User: The site I'm looking at includes a glycine at the very end of the target chain, a residue with only backbone to offer. The target is a beta-lactamase hydrolase-like protein from Alphaproteobacteria, possibly just one domain, and the binder is an antibody Fv, numbered sequentially along each chain.

Target: MTPKTLCDQMAVSPQLTPEGVLDAARQGYRSIINNRPDGEEPGQPTSHEIGAAARAAGMEYVHIPIVPGQLSDEQIAAFEKALNTLPKPVLGYCKSGMRASTLWALCRCGELGAEKALQSAAEAGYDLSPLRPRLEARAG

Starting binder: VH: QVQLQQSGPDVVRPGVSVKISCKGSGYIFTERRMHWVKQSHAKSLEWIGVINPKGDILKYNQKFKGKAAITVDKSSSTAYLELARLTSEDSAIYYCASAEPGSGMDYWGQGTSVTVSS VL: DIVLTQSPATLSVTPGDSVSLSCRASQTIQTGLHWYQQKSHESPRLLIKYATRLESGIPSRFSGSGSGTDFTLSINSVETEDFGMYFCQQSEVLPRTFGAGTKLELK

Backbone model:
């Protein structure tokens, strides 16, 4: 699997498989954050399956499921706590990587500023420009 | 202990400019946002803008674009608010306030009274 | 700009009374709402951040609740030092905006 780098401590990916988790461990990732609710697609690996693979590979695992369009401040706070406490580098994932990238930008725009957060996401392939007003408010 | 010390009151004539200073101490100046707030009377607080002293963020309330200029001098841990082409509507108390990004303003300067008198 | 409407404009109370101050936003601001106290001739003082988080050093008789558009600051058993102005402020959307305040005064 080919992660999309956001910064030196964080990358994102589309949906992982248990084999993809082993590959992430070989690439040096120390932690996985899963932002995808179970049951979004037929055949989707469950949080339990991915978590078991992550722990078997010596990685930390956190599940912070985000329903598309239903992002709350509590979920942002949980993601920020995970980013601050989990061993780095961290690999975040959801269906496409968009939800994980959104959460990263909201959590890091205070340190980076809105423009740098947007630029880093864009370089990773995620257009977060609709979030600009919210990122600017959180950064300011 | 965090302190924000503002420059003293100004009484000025219409059409001139003033520059208000706000010196921060007791914290790492570049790790917090600096905001400016105008209080025209007891029930009127208006956010003017915010600067990150690192220089990567500077945002204004559109109402104050062309009126206010926010700057910092990192070496002296001092933020400045410059108000241009003053009119009687600019008479107010101006506060600097420090905050974590996006958060409530947990430290405030003592305020600087600006009176525009013809 | 987001308008914050505070009510009532004035509360006249006796020390020991418990009160609630309302702040209503013109659109959802989730939990991006902060409460300040301002006493006569003083700078504002942060009481509550992010709707519910009591700032360090603020007495526990103060509490905040709400999310979305409707927010409440509660003072349990008002003390004489609590009289003054109370403002809400939102930080969810720039520009940041303040309510017009509620004056808490001795009956």
């Amino acid at each position: 699997m080919t992660p999309k780098t956001l910064c030196d401590q964080m990358a994102v990916s589309p949906q992982l498989t248990p084999e993809g988790v082993l590959d992430a461990a070989r690439q040096g990732y120390r932690s996985i954050i899963n932002n995808r609710p179970d049951g979004e697609e037929p055949g989707q690996p469950t949080s339990h399956e991915i978590g078991a693979a992550a722990r078997a590979a010596g990685m930390e695992y956190v599940h912070i499921p985000i329903v598309p369009g239903q992002l709350s401040d509590e979920q942002i706070a949980a993601f920020e706590k995970a980013l601050n406490t989990l061993p780095k580098p961290v690999l975040g994932y959801c269906k496409s990587g968009m939800r994980a990238s959104t959460l990263w930008a909201l959590c890091r725009c205070g340190e980076l500023g809105a423009e740098k957060a947007l630029q880093s996401a864009a370089e990773a392939g995620y257009d977060l420009s609709p979030l600009r007003p919210r990122l600017e408010a959180r950064a300011g | 202990q965090v302190q924000l010390q503002q420059s003293g009151p100004d009484v000025v004539r219409p059409g001139v400019s003033v520059k208000i200073s706000c010196k921060g101490s007791g914290y790492i100046f570049t790790e917090r946002r600096m905001h400016w707030v105008k209080q025209s009377h007891a029930k009127s607080l208006e956010w003017i803008g915010v600067i990150n002293p690192k220089g990567d963020i500077l945002k204004y309330n559109q109402k104050f674009k062309g009126k206010a200029a926010i700057t910092v001098d990192k070496s002296s841990s001092t933020a400045y608010l410059e108000l241009a082409r003053l009119t009687s509507e600019d008479s107010a108390i101006y506060y600097c306030a420090s905050a974590e990004p996006g958060s409530g303003m947990d430290y405030w300067g003592q305020g600087t009274s600006v009176t525009v008198s013809s | 700009d987001i308008v914050l409407t505070q009510s009532p404009a004035t509360l006249s109370v006796t020390p020991g009374d418990s009160v609630s101050l309302s702040c209503r936003a013109s659109q959802t601001i989730q939990t991006g709402l902060h409460w300040y106290q301002q006493k006569s001739h003083e700078s504002p003082r942060l009481l509550i951040k992010y709707a519910t988080r009591l700032e360090s050093g603020i007495p526990s008789r103060f509490s905040g609740s709400g999310s979305g558009t409707d927010f409440t600051l509660s003072i349990n058993s008002v003390e004489t030092e609590d009289f003054g102005m109370y403002f809400c402020q939102q930080s969810e959307v720039l520009p940041r905006t303040f309510g017009a305040g509620t004056k808490l005064e001795l009956k």

What surrounds that glycine?

Advisor: G140 follows a helical stretch that includes P133, R134 and E136 through A139. The site also takes in the target's D73 and the segment around G110 and E111. All structures and binding effects here are computed, not measured. Each variant is built on and compared with the baseline, the best design so far. Binder residues carry VH or VL; the others are the target's.

User: Tighter or looser binding after VH G102S?

Advisor: Much looser, in the prediction. VH G102, in CDR-H3, makes backbone-to-backbone hydrogen bonds with R138 and G140, whereas the serine variant has no reliable placement. A polar side chain may sit poorly where the backbones come so close.

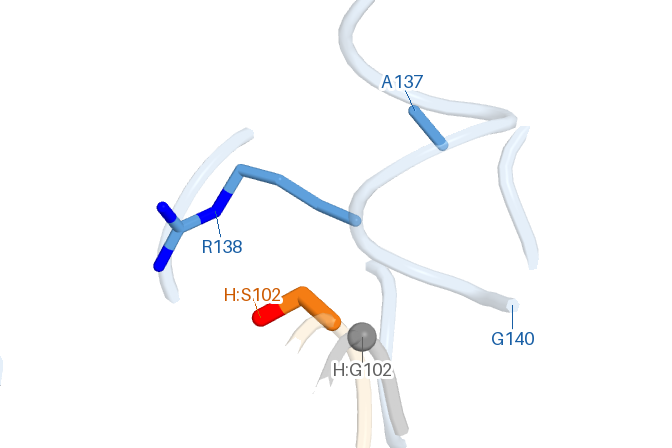
VH G102S near A137, R138 and G140, with the old side chain gray, the new one orange and target residues blue, as in all close-ups. In every panel, a dashed line is a polar contact in that particular model; the description keeps to bonds found in a majority of the models.

User: Does VH R33T bind less or more avidly than the baseline?

Advisor: Far less avidly, as modelled. VH R33, in CDR-H1, hydrogen-bonds to the backbone of G110 and A139. Threonine is probably too short to bridge them, and no convincing complex emerges.

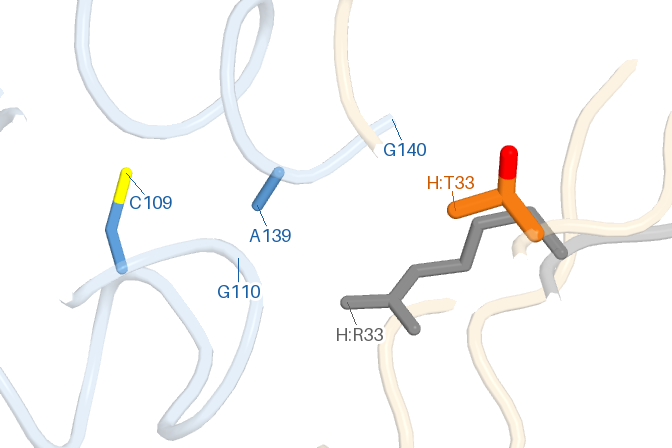
VH R33T with target C109, G110, A139 and G140.

User: Hypothetically, would VH V50Y/G102N make the binder worse or better?

Advisor: Worse, by the prediction. VH V50, in CDR-H2, rests against G140, which VH G102 also bonds to. Both replacements add bulk around the chain end and may crowd it, but the pose is uncertain and their effects can't be separated.

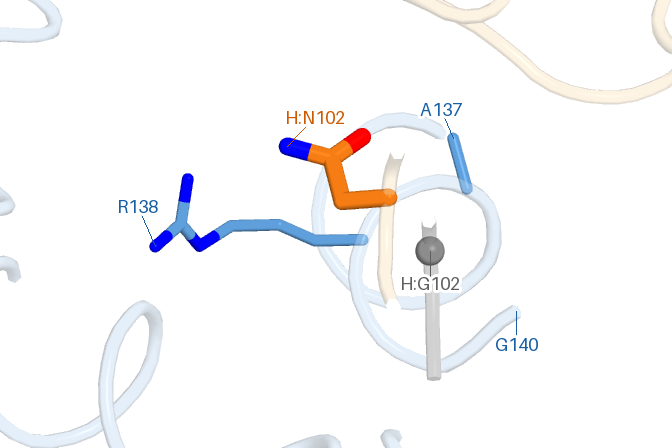
VH G102N with target A137, R138 and G140.

User: Does VH G102A with VL L94F tend to improve or spoil binding?

Advisor: It seems to do neither in the model, so the baseline stays. VH A102 keeps the backbone bond to G140 and lies against R138 instead of bonding to it. VL F94, in CDR-L3, covers E136 and A137 as leucine does and also reaches G140.

Elsewhere, VH I57 meets G140 and VL R96 bonds to the A137 backbone, while VH K59 stops pressing on E136 and VL E92 loses its salt bridge to R134. Gains and losses may cancel. In this pairing, at least, VH 102 has room for a methyl group.

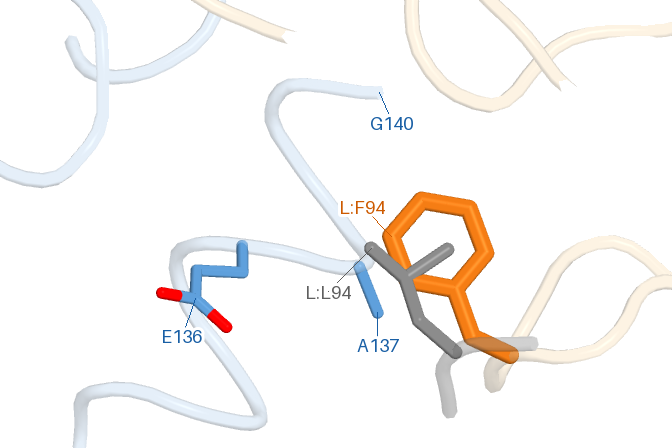
VL L94F with target E136, A137 and G140.

User: What is the expected effect of VH V50S/P101M?

Advisor: It is expected to diminish binding. The changes replace the valine against G140 and the CDR-H3 proline against G110, leaving no dependable pose. Serine offers less nonpolar surface and methionine lacks proline's rigidity, so either could contribute.

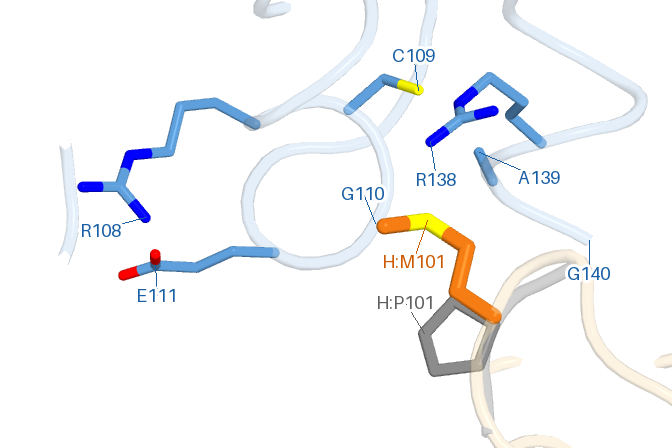
VH P101M, laid onto the earlier design's pose, with target R108 to E111 and R138 to G140.

User: In the model, does VH R33S/D56L tighten or loosen the complex?

Advisor: It loosens the modelled complex greatly, and the placement becomes unreliable. VH D56, in CDR-H2, only grazes L112 in the baseline. Losing arginine's bonds to G110 and A139 is the likelier cause, since VH R33T alone does similar damage.

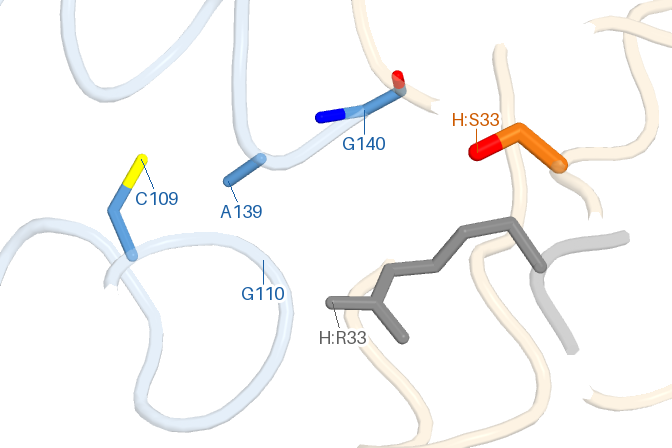
VH R33S with target C109, G110, A139 and G140.

User: Tighter or looser after VL S91Q?

Advisor: Predicted to be much looser, with no trustworthy pose. VL S91, in CDR-L3, only brushes A137, so its contacts don't explain the drop. Perhaps the longer glutamine disturbs the loop itself.

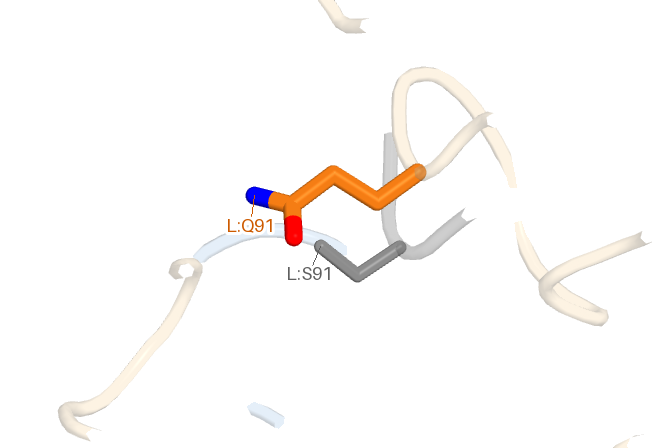
VL S91Q, with no target residue near enough to be drawn.

User: Is VH R33I/P101L a less or more avid binder?

Advisor: Far less avid, computationally. Both original residues contact G110, and the variant finds no clear docking position. Isoleucine cannot supply arginine's side-chain hydrogen bonds, which fits the other replacements at VH 33. The leucine's share is unknown.

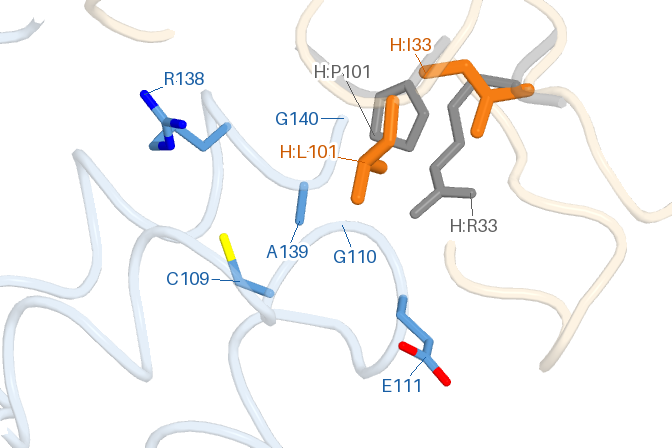
VH R33I/P101L, laid onto the earlier design's pose, with target C109 to E111 and R138 to G140.

User: Would VH I57D with VL R96P be worse or better?

Advisor: Much worse, the model suggests, and its pose is doubtful. VH I57, in CDR-H2, sits against A139, while VL R96, in CDR-L3, skims G140. Aspartate puts a charge at a nonpolar contact and proline may distort its loop; either might be responsible.

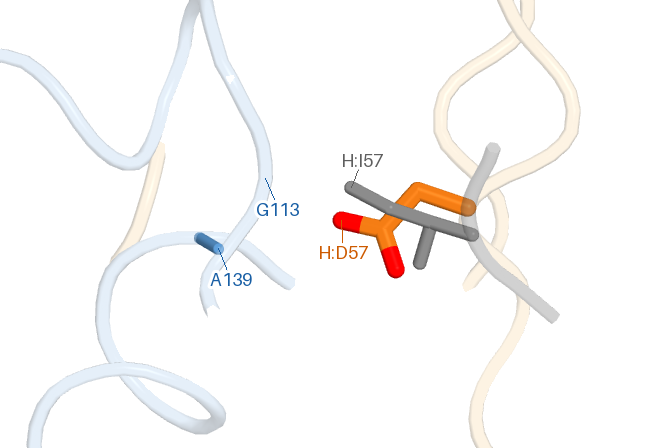
VH I57D with target G113 and A139.

User: Does VL G32K/R96L improve binding or spoil it?

Advisor: It spoils predicted binding badly, with no credible arrangement left. VL G32, in CDR-L1, only just reaches D73, and VL R96 only just reaches G140. Lysine might seem to suit the acidic D73, but R134 and R138 are nearby too. These light contacts don't reveal which change matters.

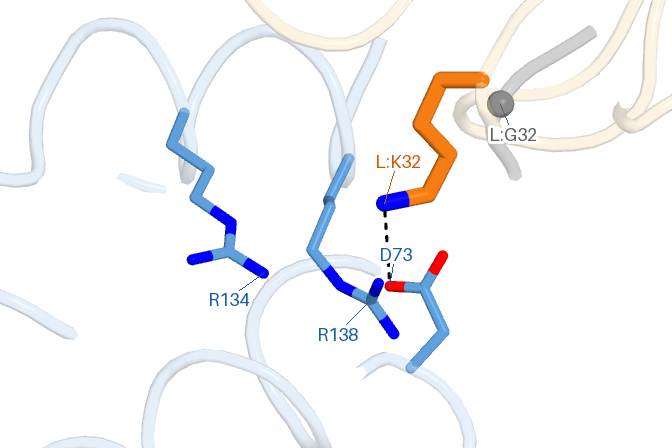
VL G32K with target D73, R134 and R138.

User: What should I expect from VH V50D with VL G32F?

Advisor: Sharply diminished binding is expected, and the pose is unresolved. Aspartate replaces the nonpolar contact with G140, where a chain-ending carboxylate could repel it. Phenylalanine adds a large ring where glycine lies close to D73. Neither effect is isolated.

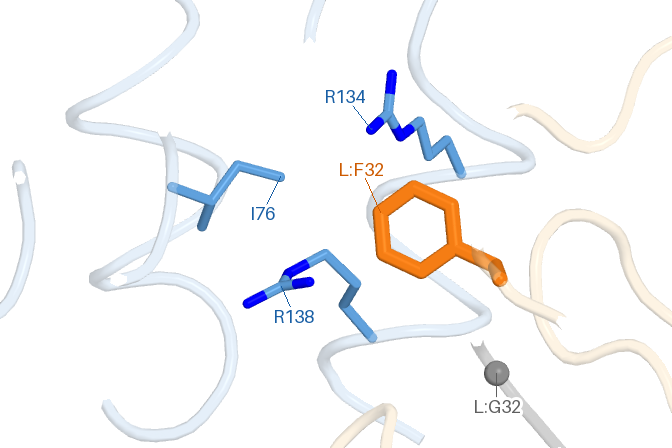
VL G32F with target I76, R134 and R138.

User: Does VH V50S with VL V93I tighten or loosen the complex?

Advisor: It loosens it considerably in the prediction, leaving no settled placement. VL V93, in CDR-L3, has only a faint contact with A137. Every variant that gives up VH V50 against G140 fares poorly, which suggests that valine matters, though a second change always accompanies it.

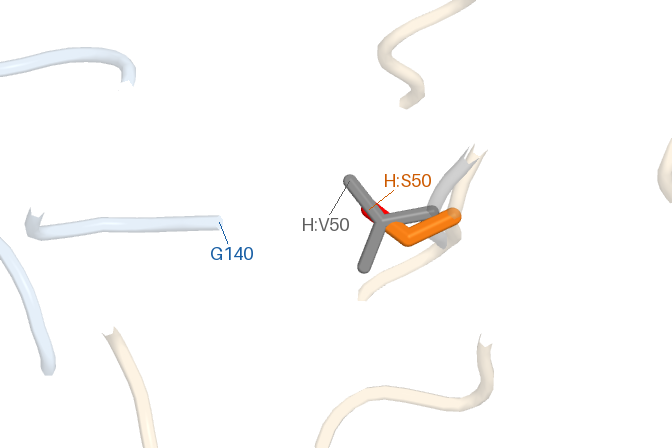
VH V50S, laid onto the earlier design's pose, with target G140.

User: Tighter or looser after VL E92Y/V93L?

Advisor: Much tighter, as predicted, and this becomes the baseline. VL E92 forms a salt bridge with R134 but also sits near the like-charged D73. Tyrosine gives up the bridge, removes that repulsion and lies against R134. Leucine trades valine's faint touch on A137 for packing against P133 and R134.

Arginine's flat tip and hydrocarbon stem, like proline's ring, suit aromatic and nonpolar partners. Better packing and relief of repulsion plausibly both help, but the credit belongs to the pair.

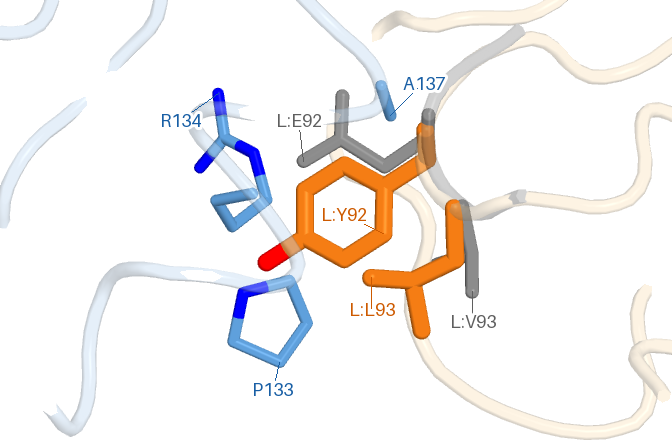
VL E92Y/V93L with target P133, R134 and A137.

User: Does VH G55A bind less or more avidly than this baseline?

Advisor: More avidly in the model, so it is carried forward too. The CDR-H2 glycine has no persistent target contact, and alanine only grazes G110 and E111, but the pose shifts. VH R33 releases G110 and gains bonds to the backbone of R138 and G140, while VH N52 picks up the G110 backbone. VH P101 no longer rests on G110, nor VH K59 on E136.

The benefit probably comes from this rearrangement more than from the methyl group's own contact.

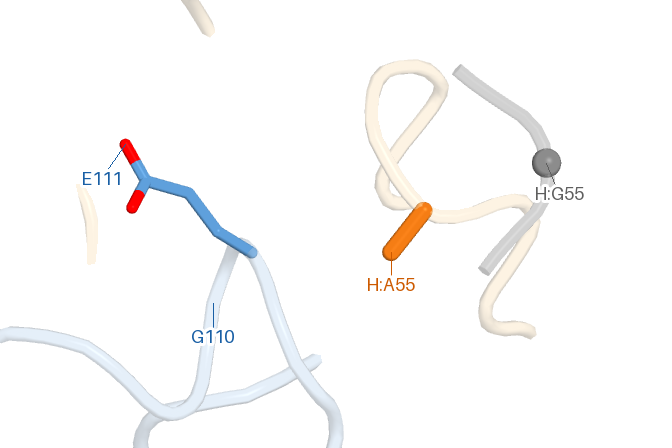
VH G55A, with the old binder laid onto the new pose, beside target G110 and E111.

User: Would VH N52K make it worse or better?

Advisor: Worse, according to the prediction. VH N52, in CDR-H2, hydrogen-bonds to the backbone of G110 and A139, whereas lysine merely brushes G110 and E111. VH R33 returns to G110, losing its bonds to R138 and G140. Renewed contacts from VH K59 to E136 and VH G102 to G140 apparently don't compensate. The short amide seems better suited to bridging the two target segments.

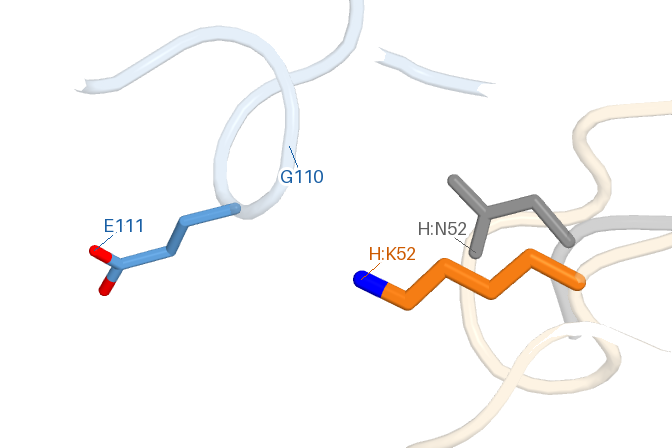
VH N52K, with the old binder laid onto the new pose, beside target G110 and E111.

User: Does VH N52K/A55N tend to improve or spoil binding?

Advisor: It tends to spoil it, as computed. Lysine bonds to the E111 backbone in place of asparagine's bonds to G110 and A139, and VH N55 loses alanine's light touch on the target. VH R33 again trades R138 and G140 for G110, and VH I57 leaves A139, although VH P101 regains G110 and VH G102 bonds to R138. The second change doesn't rescue the lysine.

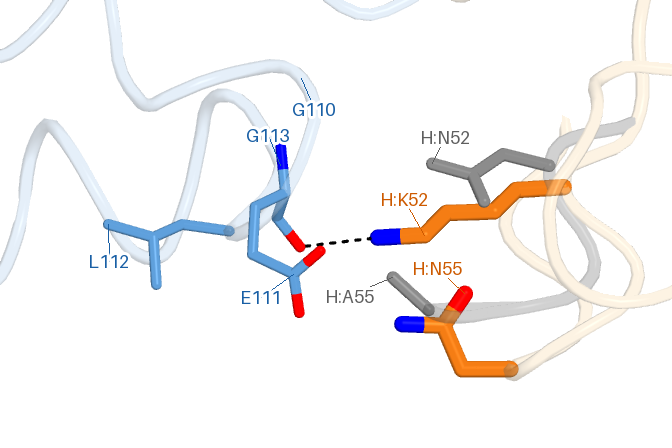
VH N52K/A55N, with the old binder laid onto the new pose, beside target G110 to G113.

User: What is the expected effect of VH I57H?

Advisor: It is expected to weaken binding. Isoleucine nestles against A139, but histidine makes no lasting contact and the pose moves. VH R33 swaps R138 and G140 for G110, while VH K59 settles on E136 and VH G102 bonds to R138. Taken with the aspartate variant, this suggests that alanine's methyl group prefers a nonpolar partner.

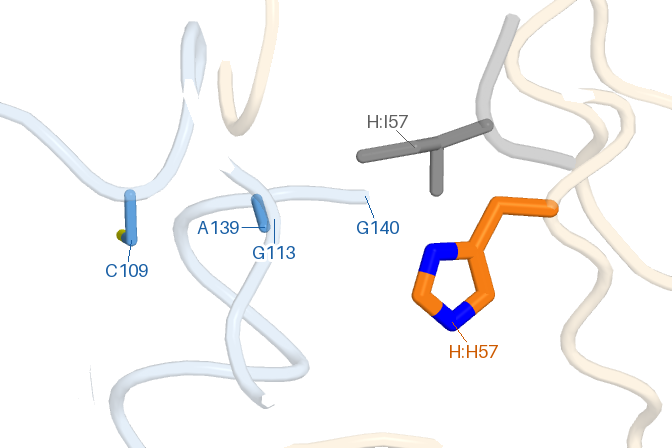
VH I57H with target C109, G113, A139 and G140.

User: Which design comes out best overall?

Advisor: The one combining VH G55A with VL E92Y/V93L. It is predicted to bind far better than the start, with a confidently modelled interface.

Its sequence: VH: QVQLQQSGPDVVRPGVSVKISCKGSGYIFTERRMHWVKQSHAKSLEWIGVINPKADILKYNQKFKGKAAITVDKSSSTAYLELARLTSEDSAIYYCASAEPGSGMDYWGQGTSVTVSS VL: DIVLTQSPATLSVTPGDSVSLSCRASQTIQTGLHWYQQKSHESPRLLIKYATRLESGIPSRFSGSGSGTDFTLSINSVETEDFGMYFCQQSYLLPRTFGAGTKLELK

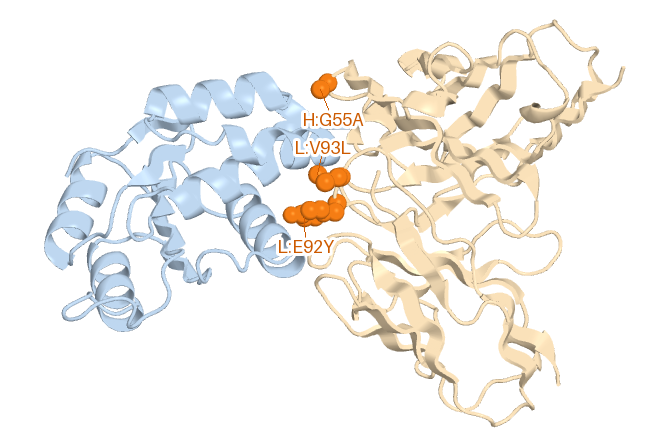
The whole final complex, with the target pale blue, the binder pale orange and side chains that differ from the start as orange spheres.

User: So what does this target want from a binder?

Advisor: The predictions favor hydrogen bonds to the exposed backbone at its chain end. Arginine at VH 33 reaches R138, A139 and G140, and asparagine at VH 52 links A139 with G110. Around them, nonpolar VH V50 and I57 cover G140 and A139, and alanine at VH 55 appears to promote this arrangement.

Along the helix, they favor aromatic and nonpolar side chains: VL Y92 on R134, VL L93 on P133 and R134, and VL L94 on E136 and A137. The model also pairs VH K54 with E111 and VH K59 with E136 in salt bridges, while VL T31 bonds to D73 and VL Y50 lies against it, though no variant changes these residues.

They argue against shortening VH R33, putting lysine at VH 52, placing polar groups at VH 57 or 102, or putting glutamine at VL 91. Replacing VH V50, VH P101, VL G32 or VL R96 also looks risky, on the weaker evidence of paired changes. Even a salt bridge may be worth giving up when its acid sits beside D73.